Editing a minibinder against ribosomal protein S8

The starting design is an 80-residue helical minibinder that lays its first three helices against 30S ribosomal protein S8 from an unclassified Candidatus Micrarchaeota organism. The structures here are computed, and every change in binding is a prediction rather than a measurement.

Target: MADLFADMLNVVKTSERANKRECFVRRSALILLVLKLLQENNYVGDIEIVDESKGGKVKVALLSRINDCSVIKPRMSVKVTAWPEYESLYLPAPTVGLLIVSTPAGVITNRAAREKKIGGRLLAYVY

Starting binder: QNILDKISIQEIIDEAKEIKDKDDLIDLIHLFGVVLMSPKFHKLSKKKRKYFIEKYLEAVKAADEELFIKYSKKFKKAVD

Predicted structure:
Amino acid sequence: MADLFADMLNVVKTSERANKRECFVRRSALILLVLKLLQENNYVGDIEIVDESKGGKVKVALLSRINDCSVIKPRMSVKVTAWPEYESLYLPAPTVGLLIVSTPAGVITNRAAREKKIGGRLLAYVY
Amino acid sequence: QNILDKISIQEIIDEAKEIKDKDDLIDLIHLFGVVLMSPKFHKLSKKKRKYFIEKYLEAVKAADEELFIKYSKKFKKAVD
């Protein structure tokens, strides 16, 4: 994504810091997948496609549960054995937050990657 | 309502045309592969499935020749 993903996380982060109850981000396939992952992990609420036309908007309900989130640059490939190292680098505690990971099995969390015993490409952190 | 069902295969193809960063393209390729394995994709006509697999493999080749060789073998079988 020509920084669409980074823009989405920045909108979520700044909207949470402004105590807003919702935010609007640009629709894309990767953004929808990541937002769904955040919803499943209780970081955001309902996700609604506001404009179904190409390049439309997505409304995201905010739950005041995100302290920080950002893309991780540069993209790094993480081997299965290195998950604890990268988790400690980006997350404040061993059980707090998640890393968003790109794998051939999909865009998943670091916990799911460890359960599947696969590595992946670090996309973002959320806590 | 399942948001994943609203992800359009054509949207993924269109996004791939606009991506200039190889790393971002590889991440989109991973998503594309997951969609090609989904029930939604398998309900499409054989002609449409073949078209989308061809577009997927074109994107993979542009990003990484070794992945292209690996995925060409994997998805040749699925087109039948």

The binder's first helix sits by the target's Leu32 and Ile49, and its second forms salt bridges with Arg27 and Lys54. Its third runs past the target's Arg75 and Arg121, the stretch from Ser102 to Ala105, and the nonpolar Ala29 and Leu33. Each variant is made from the best design so far, the baseline, and compared with it.

I3Y changes a first-helix isoleucine that rests on the target's Leu32. The edit is predicted to be tolerated, with no real gain, and is not kept. The tyrosine lies against the target's Lys36 and Ile47 instead, apparently trading one contact surface for another.

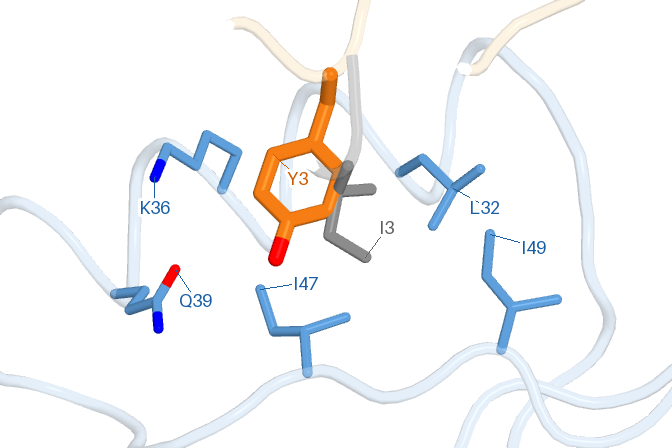
I3Y near the target's Leu32, Lys36 and Ile47, with the old side chain gray, the new one orange and target residues blue. In every panel, a dashed line is a polar contact in that particular model; the text goes by what most predictions agree on, which may be fewer bonds.

I19F enlarges a loop residue that has no lasting contact with the target. It scores below the baseline. The variant cannot be placed reliably on the target, and contacts do not explain the loss.

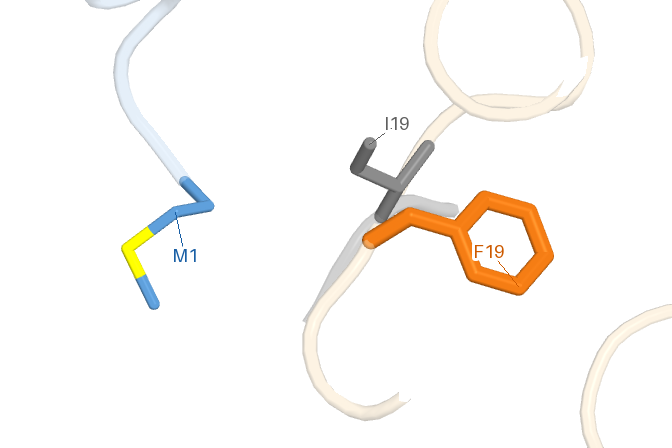
I19F near the target's Met1.

E11W/E15L/V34I replaces Glu11, which pairs with the target's Arg27; Glu15, which touches Ser28 and hydrogen bonds to the Ala29 backbone; and Val34, which sits on Ala105. The predicted effect is negative. The binding arrangement becomes uncertain, possibly because two polar contacts go at once.

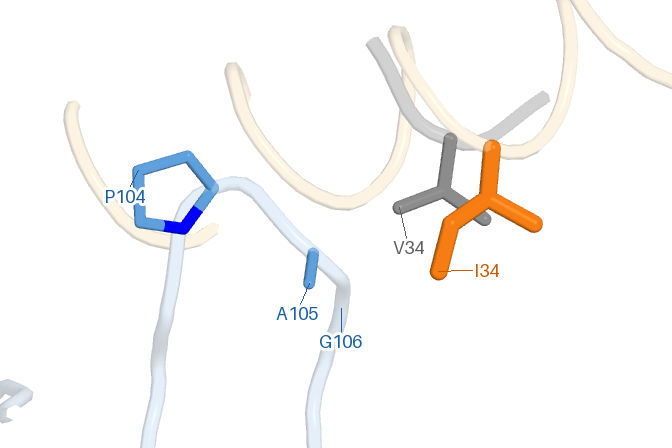
V34I, overlaid on the baseline's pose, by the target's Pro104, Ala105 and Gly106.

D24N neutralizes a third-helix aspartate that forms a salt bridge with the target's Arg75. It scores level with the baseline and is set aside. The asparagine hydrogen bonds to the target's Arg75 and Asp3, suggesting that a neutral polar group can serve here.

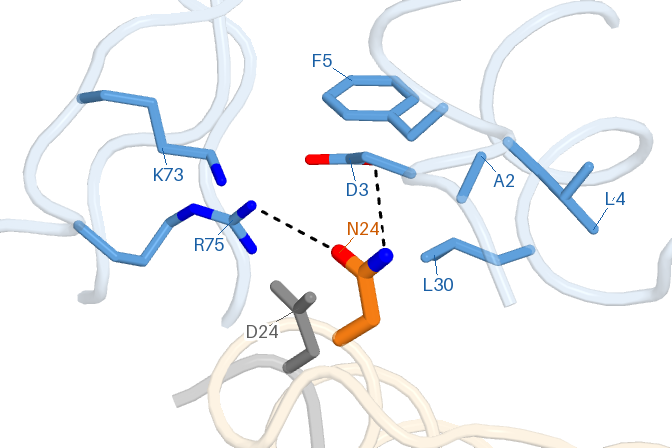
D24N with the target's Asp3 and Arg75.

I7M/I12T/I26A swaps three isoleucines: Ile7 lies on the target's Ala29, Ile12 grazes it, and Ile26 leans on Arg121. The combination is predicted to impair binding. No dependable pose emerges, and lost nonpolar packing is a plausible cause.

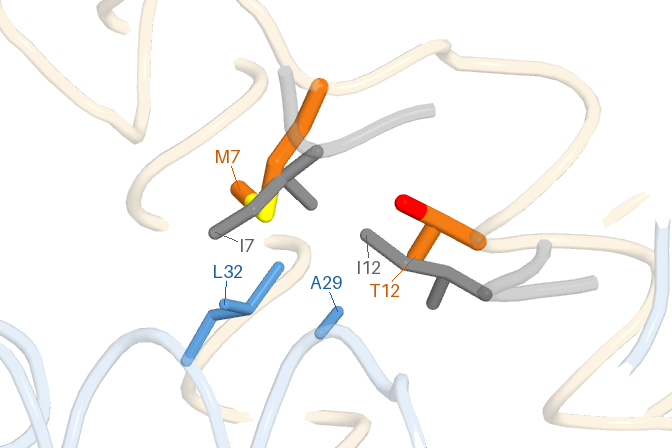
I7M and I12T near the target's Ala29 and Leu32.

D14T/E15R removes two second-helix acids, one paired with the target's Lys54 and the other touching Ser28 and Ala29. This is predicted to be damaging. The variant's placement is unclear, but a more positive helix may be a poor match for the target's nearby Arg27 and Lys54.

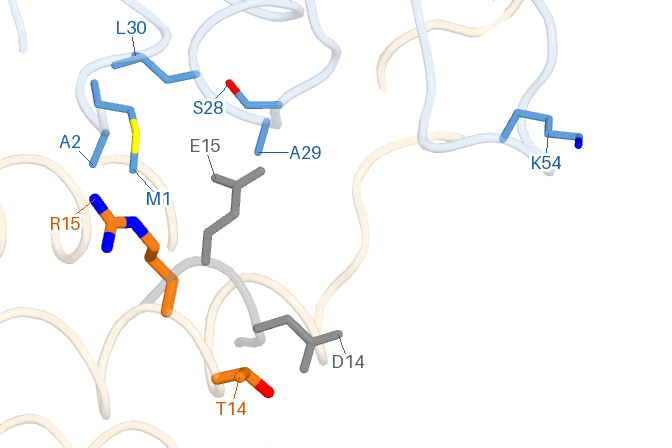
D14T and E15R near the target's Ser28, Ala29 and Lys54.

L31V shortens a third-helix leucine that contacts the target's Ala29 and Leu33. The predicted effect is positive, and this becomes the baseline. Valine keeps both partners and adds the target's Leu30, so the compact side chain probably fits this hydrophobic patch better. The gain comes even though the binder's Glu15 lets go of Ser28 and Ala29.

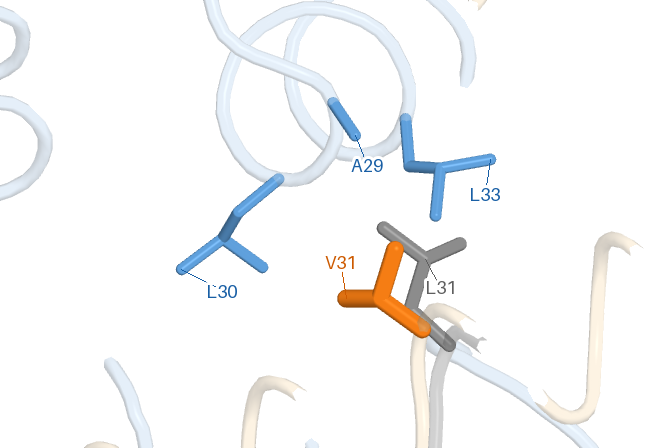
L31V against the target's Ala29, Leu30 and Leu33.

L4K/D27E/H30D alters Leu4, which brushes the target's Leu33; Asp27, which bridges Arg75 and Arg121 and hydrogen bonds to Ser102; and His30, which bonds to Ser102 and lies against Thr103 and Pro104. It scores far below the baseline. With no trustworthy pose the cause is open, though even keeping the charge at position 27 may not preserve a network that depends on side-chain length.

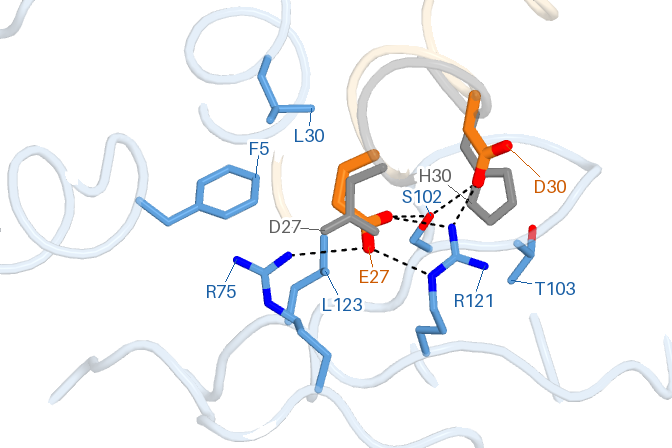
D27E and H30D among the target's Arg75, Ser102, Thr103 and Arg121.

L4A/K74I changes two residues with only glancing contacts, Leu4 with the target's Leu33 and Lys74 with Pro104. The pair is predicted to impair binding. Neither replacement keeps a steady hold on the target, so light contacts at the rim may still count.

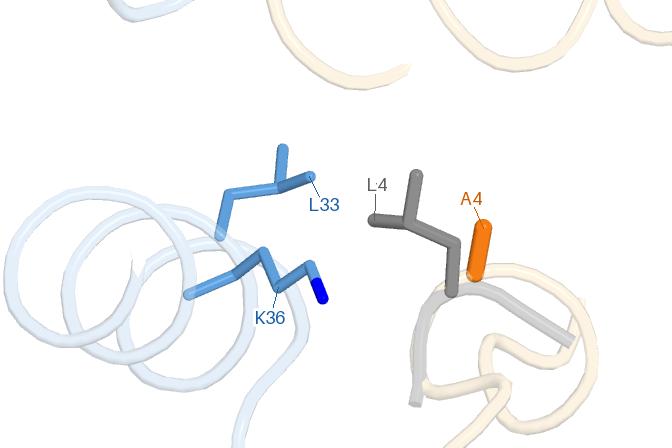
L4A near the target's Leu33 and Lys36.

K6R edits a first-helix lysine that lies along the target's Ile49 and pairs with Glu52. It is predicted to make little difference and is not adopted. Arginine makes the same contacts, as suits another long, positively charged side chain.

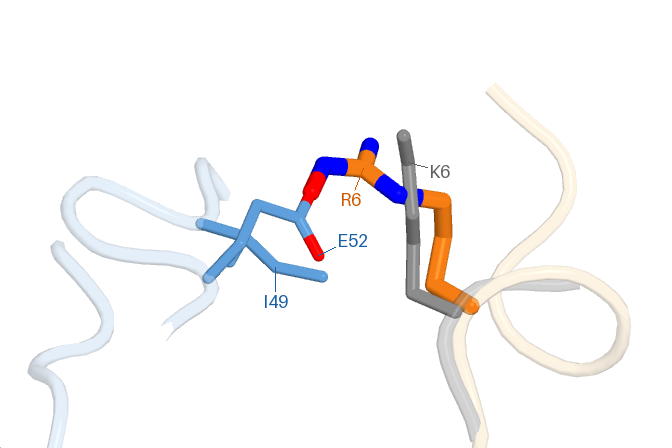
K6R with the target's Ile49 and Glu52.

K6R/E15I/D23W repeats that edit, changes the now unengaged Glu15, and replaces Asp23, which touches the target's Arg75 and holds Arg121 through a salt bridge and a backbone hydrogen bond. The predicted effect is strongly negative. The complex is too uncertain to read, but since K6R alone is tolerated, suspicion falls on the other two edits, especially the loss of the acid facing Arg121.

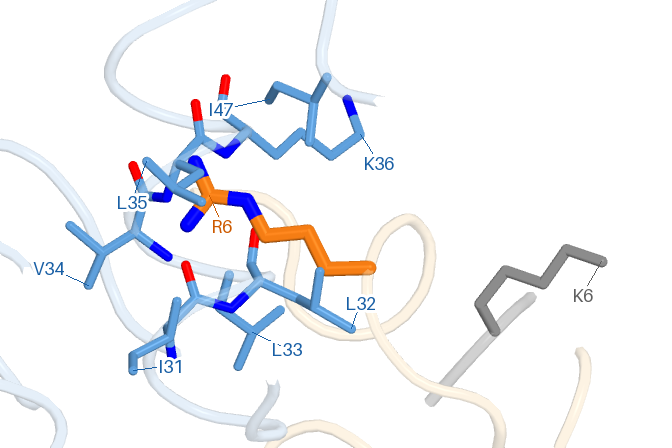
K6R, overlaid on the baseline's pose, with the target's Leu32, Lys36 and Ile47.

M37K/S38L changes the end of the third helix and the following loop, where neither residue has a stable target contact. It scores far above the baseline and takes its place. Lys37 only skims the target's Pro104 and Ala105, and Leu38 makes no persistent contact. That does little to explain so large a gain, and neither edit can be credited alone.

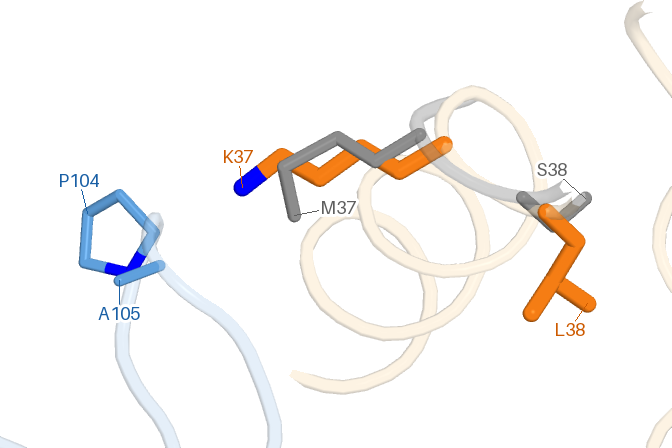
M37K and S38L near the target's Pro104 and Ala105.

E11N/I12F/H30Q involves Glu11, paired with the target's Arg27; Ile12, resting on Ala29; and His30, which contacts Ser102 through Pro104. The set is predicted to be highly damaging. Gln30 and Phe12 keep similar partners, but Asn11 hardly reaches Arg27. The binder shifts, and its first helix loses contacts with the target's Lys36, Ile47 and Ile49. The lost salt bridge and altered seating may both contribute.

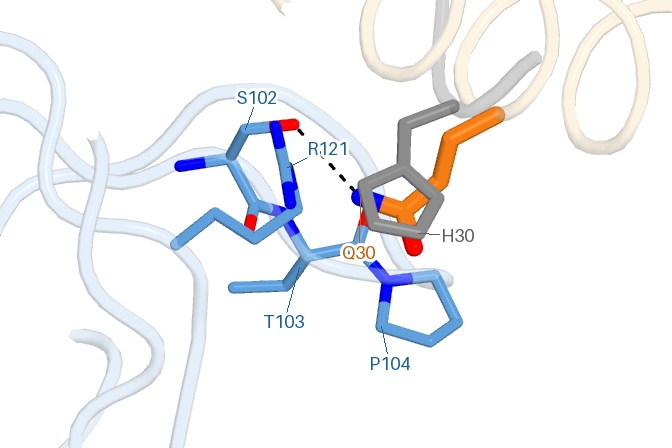
H30Q with the target's Ser102, Thr103, Pro104 and Arg121.

D23Y/H30S replaces both the aspartate holding the target's Arg121 and the histidine bonded to Ser102 and Thr103. It is predicted to impair binding severely. No reliable pose is found, perhaps because the third helix gives up two polar anchors together.

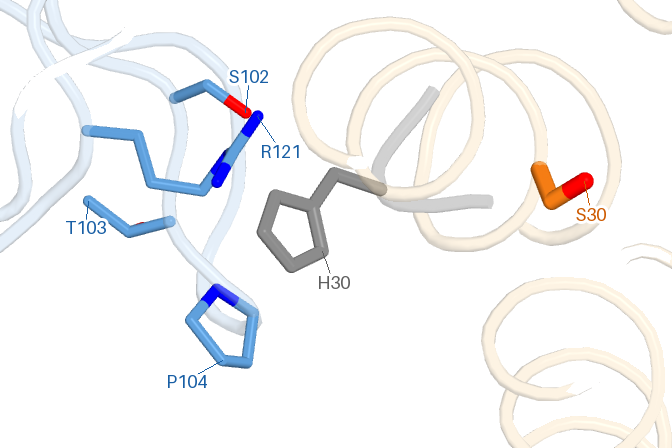
H30S, overlaid on the baseline's pose, by the target's Ser102, Thr103 and Pro104.

K6L/H30Y/V31A changes Lys6, which meets the target's Ile49 and Glu52; His30, at Ser102 through Pro104; and Val31, on Ala29, Leu30 and Leu33. The variant scores below the baseline. Leu6 keeps Ile49 but cannot form the salt bridge. Tyr30 lies against Thr103, Pro104 and Arg121 without the histidine's hydrogen bonds, and Ala31 seems too small to fill its patch. Any of these could matter.

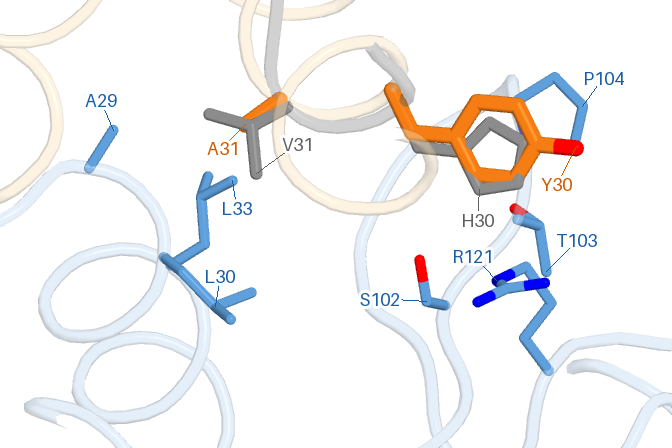
H30Y and V31A with the target's Ala29, Leu33, Thr103, Pro104 and Arg121.

D80N alters the binder's C-terminal residue, which stays clear of the target. The predicted effect is neutral, and the baseline stands. Asparagine likewise makes no regular contact.

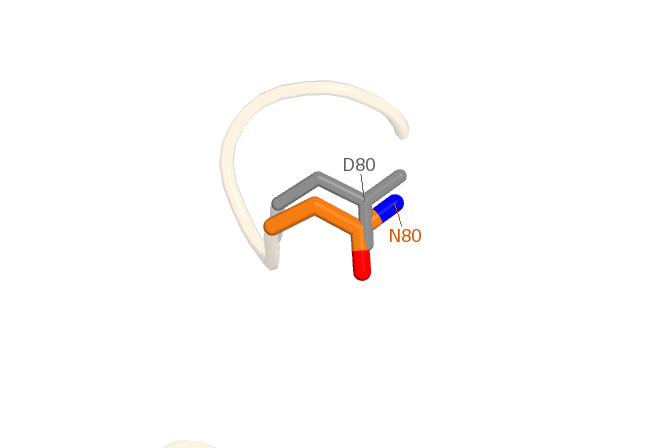
D80N, with no target residue close enough to be drawn.

V34S/Y56F/S72E changes Val34, now resting on the target's Leu33 and Gly106, along with residues in the fifth and sixth helices that do not engage the target. It is predicted to be advantageous, and all three edits carry forward. Ser34 keeps Leu33 and hydrogen bonds to the target's Val107 backbone, while the binder's Lys37 gains a bond to the Ala105 backbone. Phe56 and Glu72 remain off the interface. The new bonds are a likely explanation, though the serine is not tested alone.

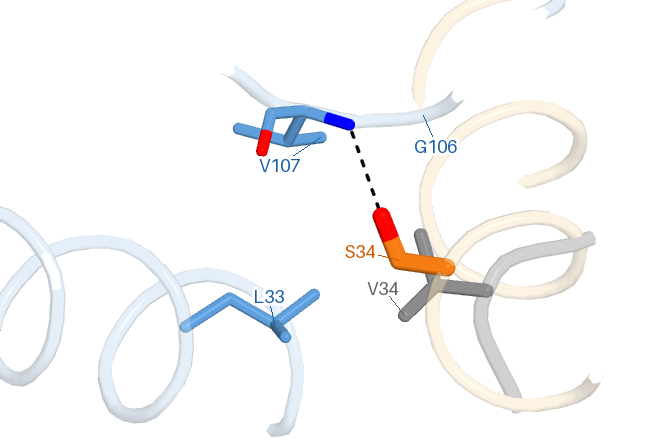
V34S with the target's Leu33, Gly106 and Val107.

E15L/D23Q/S34D replaces the unengaged Glu15; Asp23, which contacts the target's Arg75 and Arg121; and Ser34, which meets Leu33 and Val107. The predicted effect is sharply negative. Leu15 just brushes the target's Leu4, and Gln23 touches Arg121 without the salt bridge or backbone bond. Asp34 keeps the Val107 bond but leaves Leu33 for Gly106, and the binder's Glu11 loses Arg27. The broken charge pairs may be responsible, as may a charge placed beside a nonpolar patch.

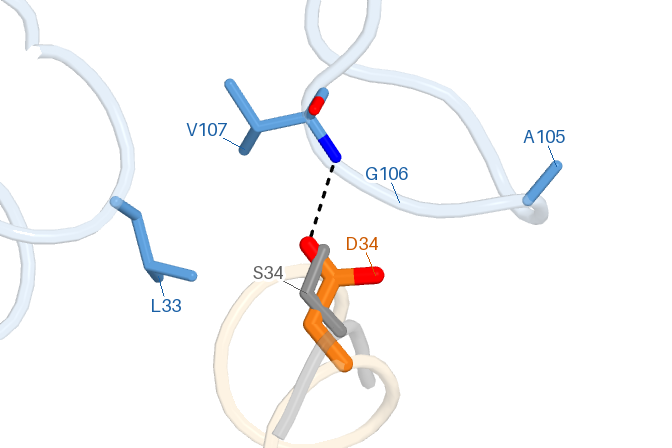
S34D with the target's Leu33, Gly106 and Val107.

H30E changes only the histidine that contacts the target's Ser102, Thr103 and Pro104. It scores below the baseline. Glutamate keeps Ser102 and gains a salt bridge with Arg121, but abandons Thr103 and Pro104. The binder's Asp24 also loses its pairing with Arg75, and Asp27 its bond to Ser102. An extra salt bridge apparently cannot make up for the ring's fit and the surrounding network.

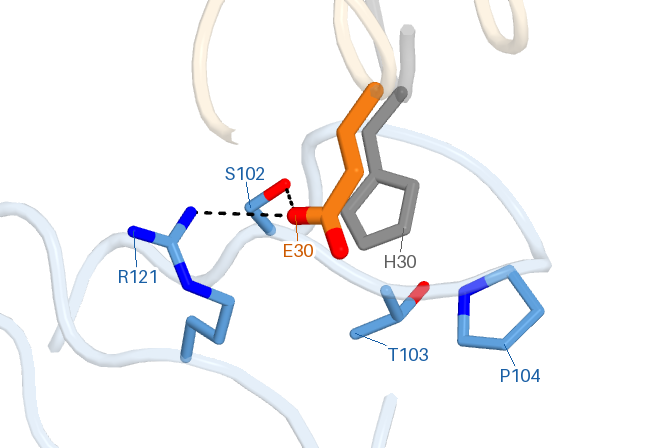
H30E with the target's Ser102, Thr103, Pro104 and Arg121.

The best design carries L31V/V34S/M37K/S38L/Y56F/S72E. It scores far above the starting design, and its interface is predicted with confidence.

Final binder: QNILDKISIQEIIDEAKEIKDKDDLIDLIHVFGSVLKLPKFHKLSKKKRKYFIEKFLEAVKAADEELFIKYEKKFKKAVD

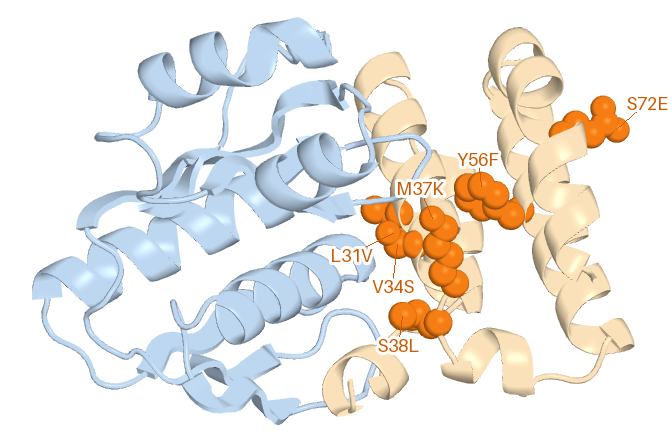
The final complex, with the target pale blue, the binder pale orange and side chains that differ from the start as orange spheres.

The predictions favor a third helix that offers acids to the target's Arg75 and Arg121, with aspartates at binder positions 23 and 27, while position 24 also accepts asparagine. They favor histidine at 30, against the target's Ser102 to Pro104: every variant replacing it scores lower, although only glutamate is tested alone. At 31, valine suits the target's Ala29, Leu30 and Leu33 better than leucine. Ser34 and Lys37 offer hydrogen bonds to the target's backbone at Val107 and Ala105, though each arrives with edits outside the interface that may share the credit.

Elsewhere, the favored binder keeps nonpolar side chains at 3, 4, 7 and 12 over the target's helix from Ala29 to Lys36, lysine or arginine at 6 for Glu52, and glutamate at 11 for Arg27. The predictions argue against phenylalanine at 19 and against adding an acid at 30. More tentatively, since the evidence comes from combined edits, they discourage removing the acids at 11 and 23, shrinking 31 to alanine, or putting a charge at 34.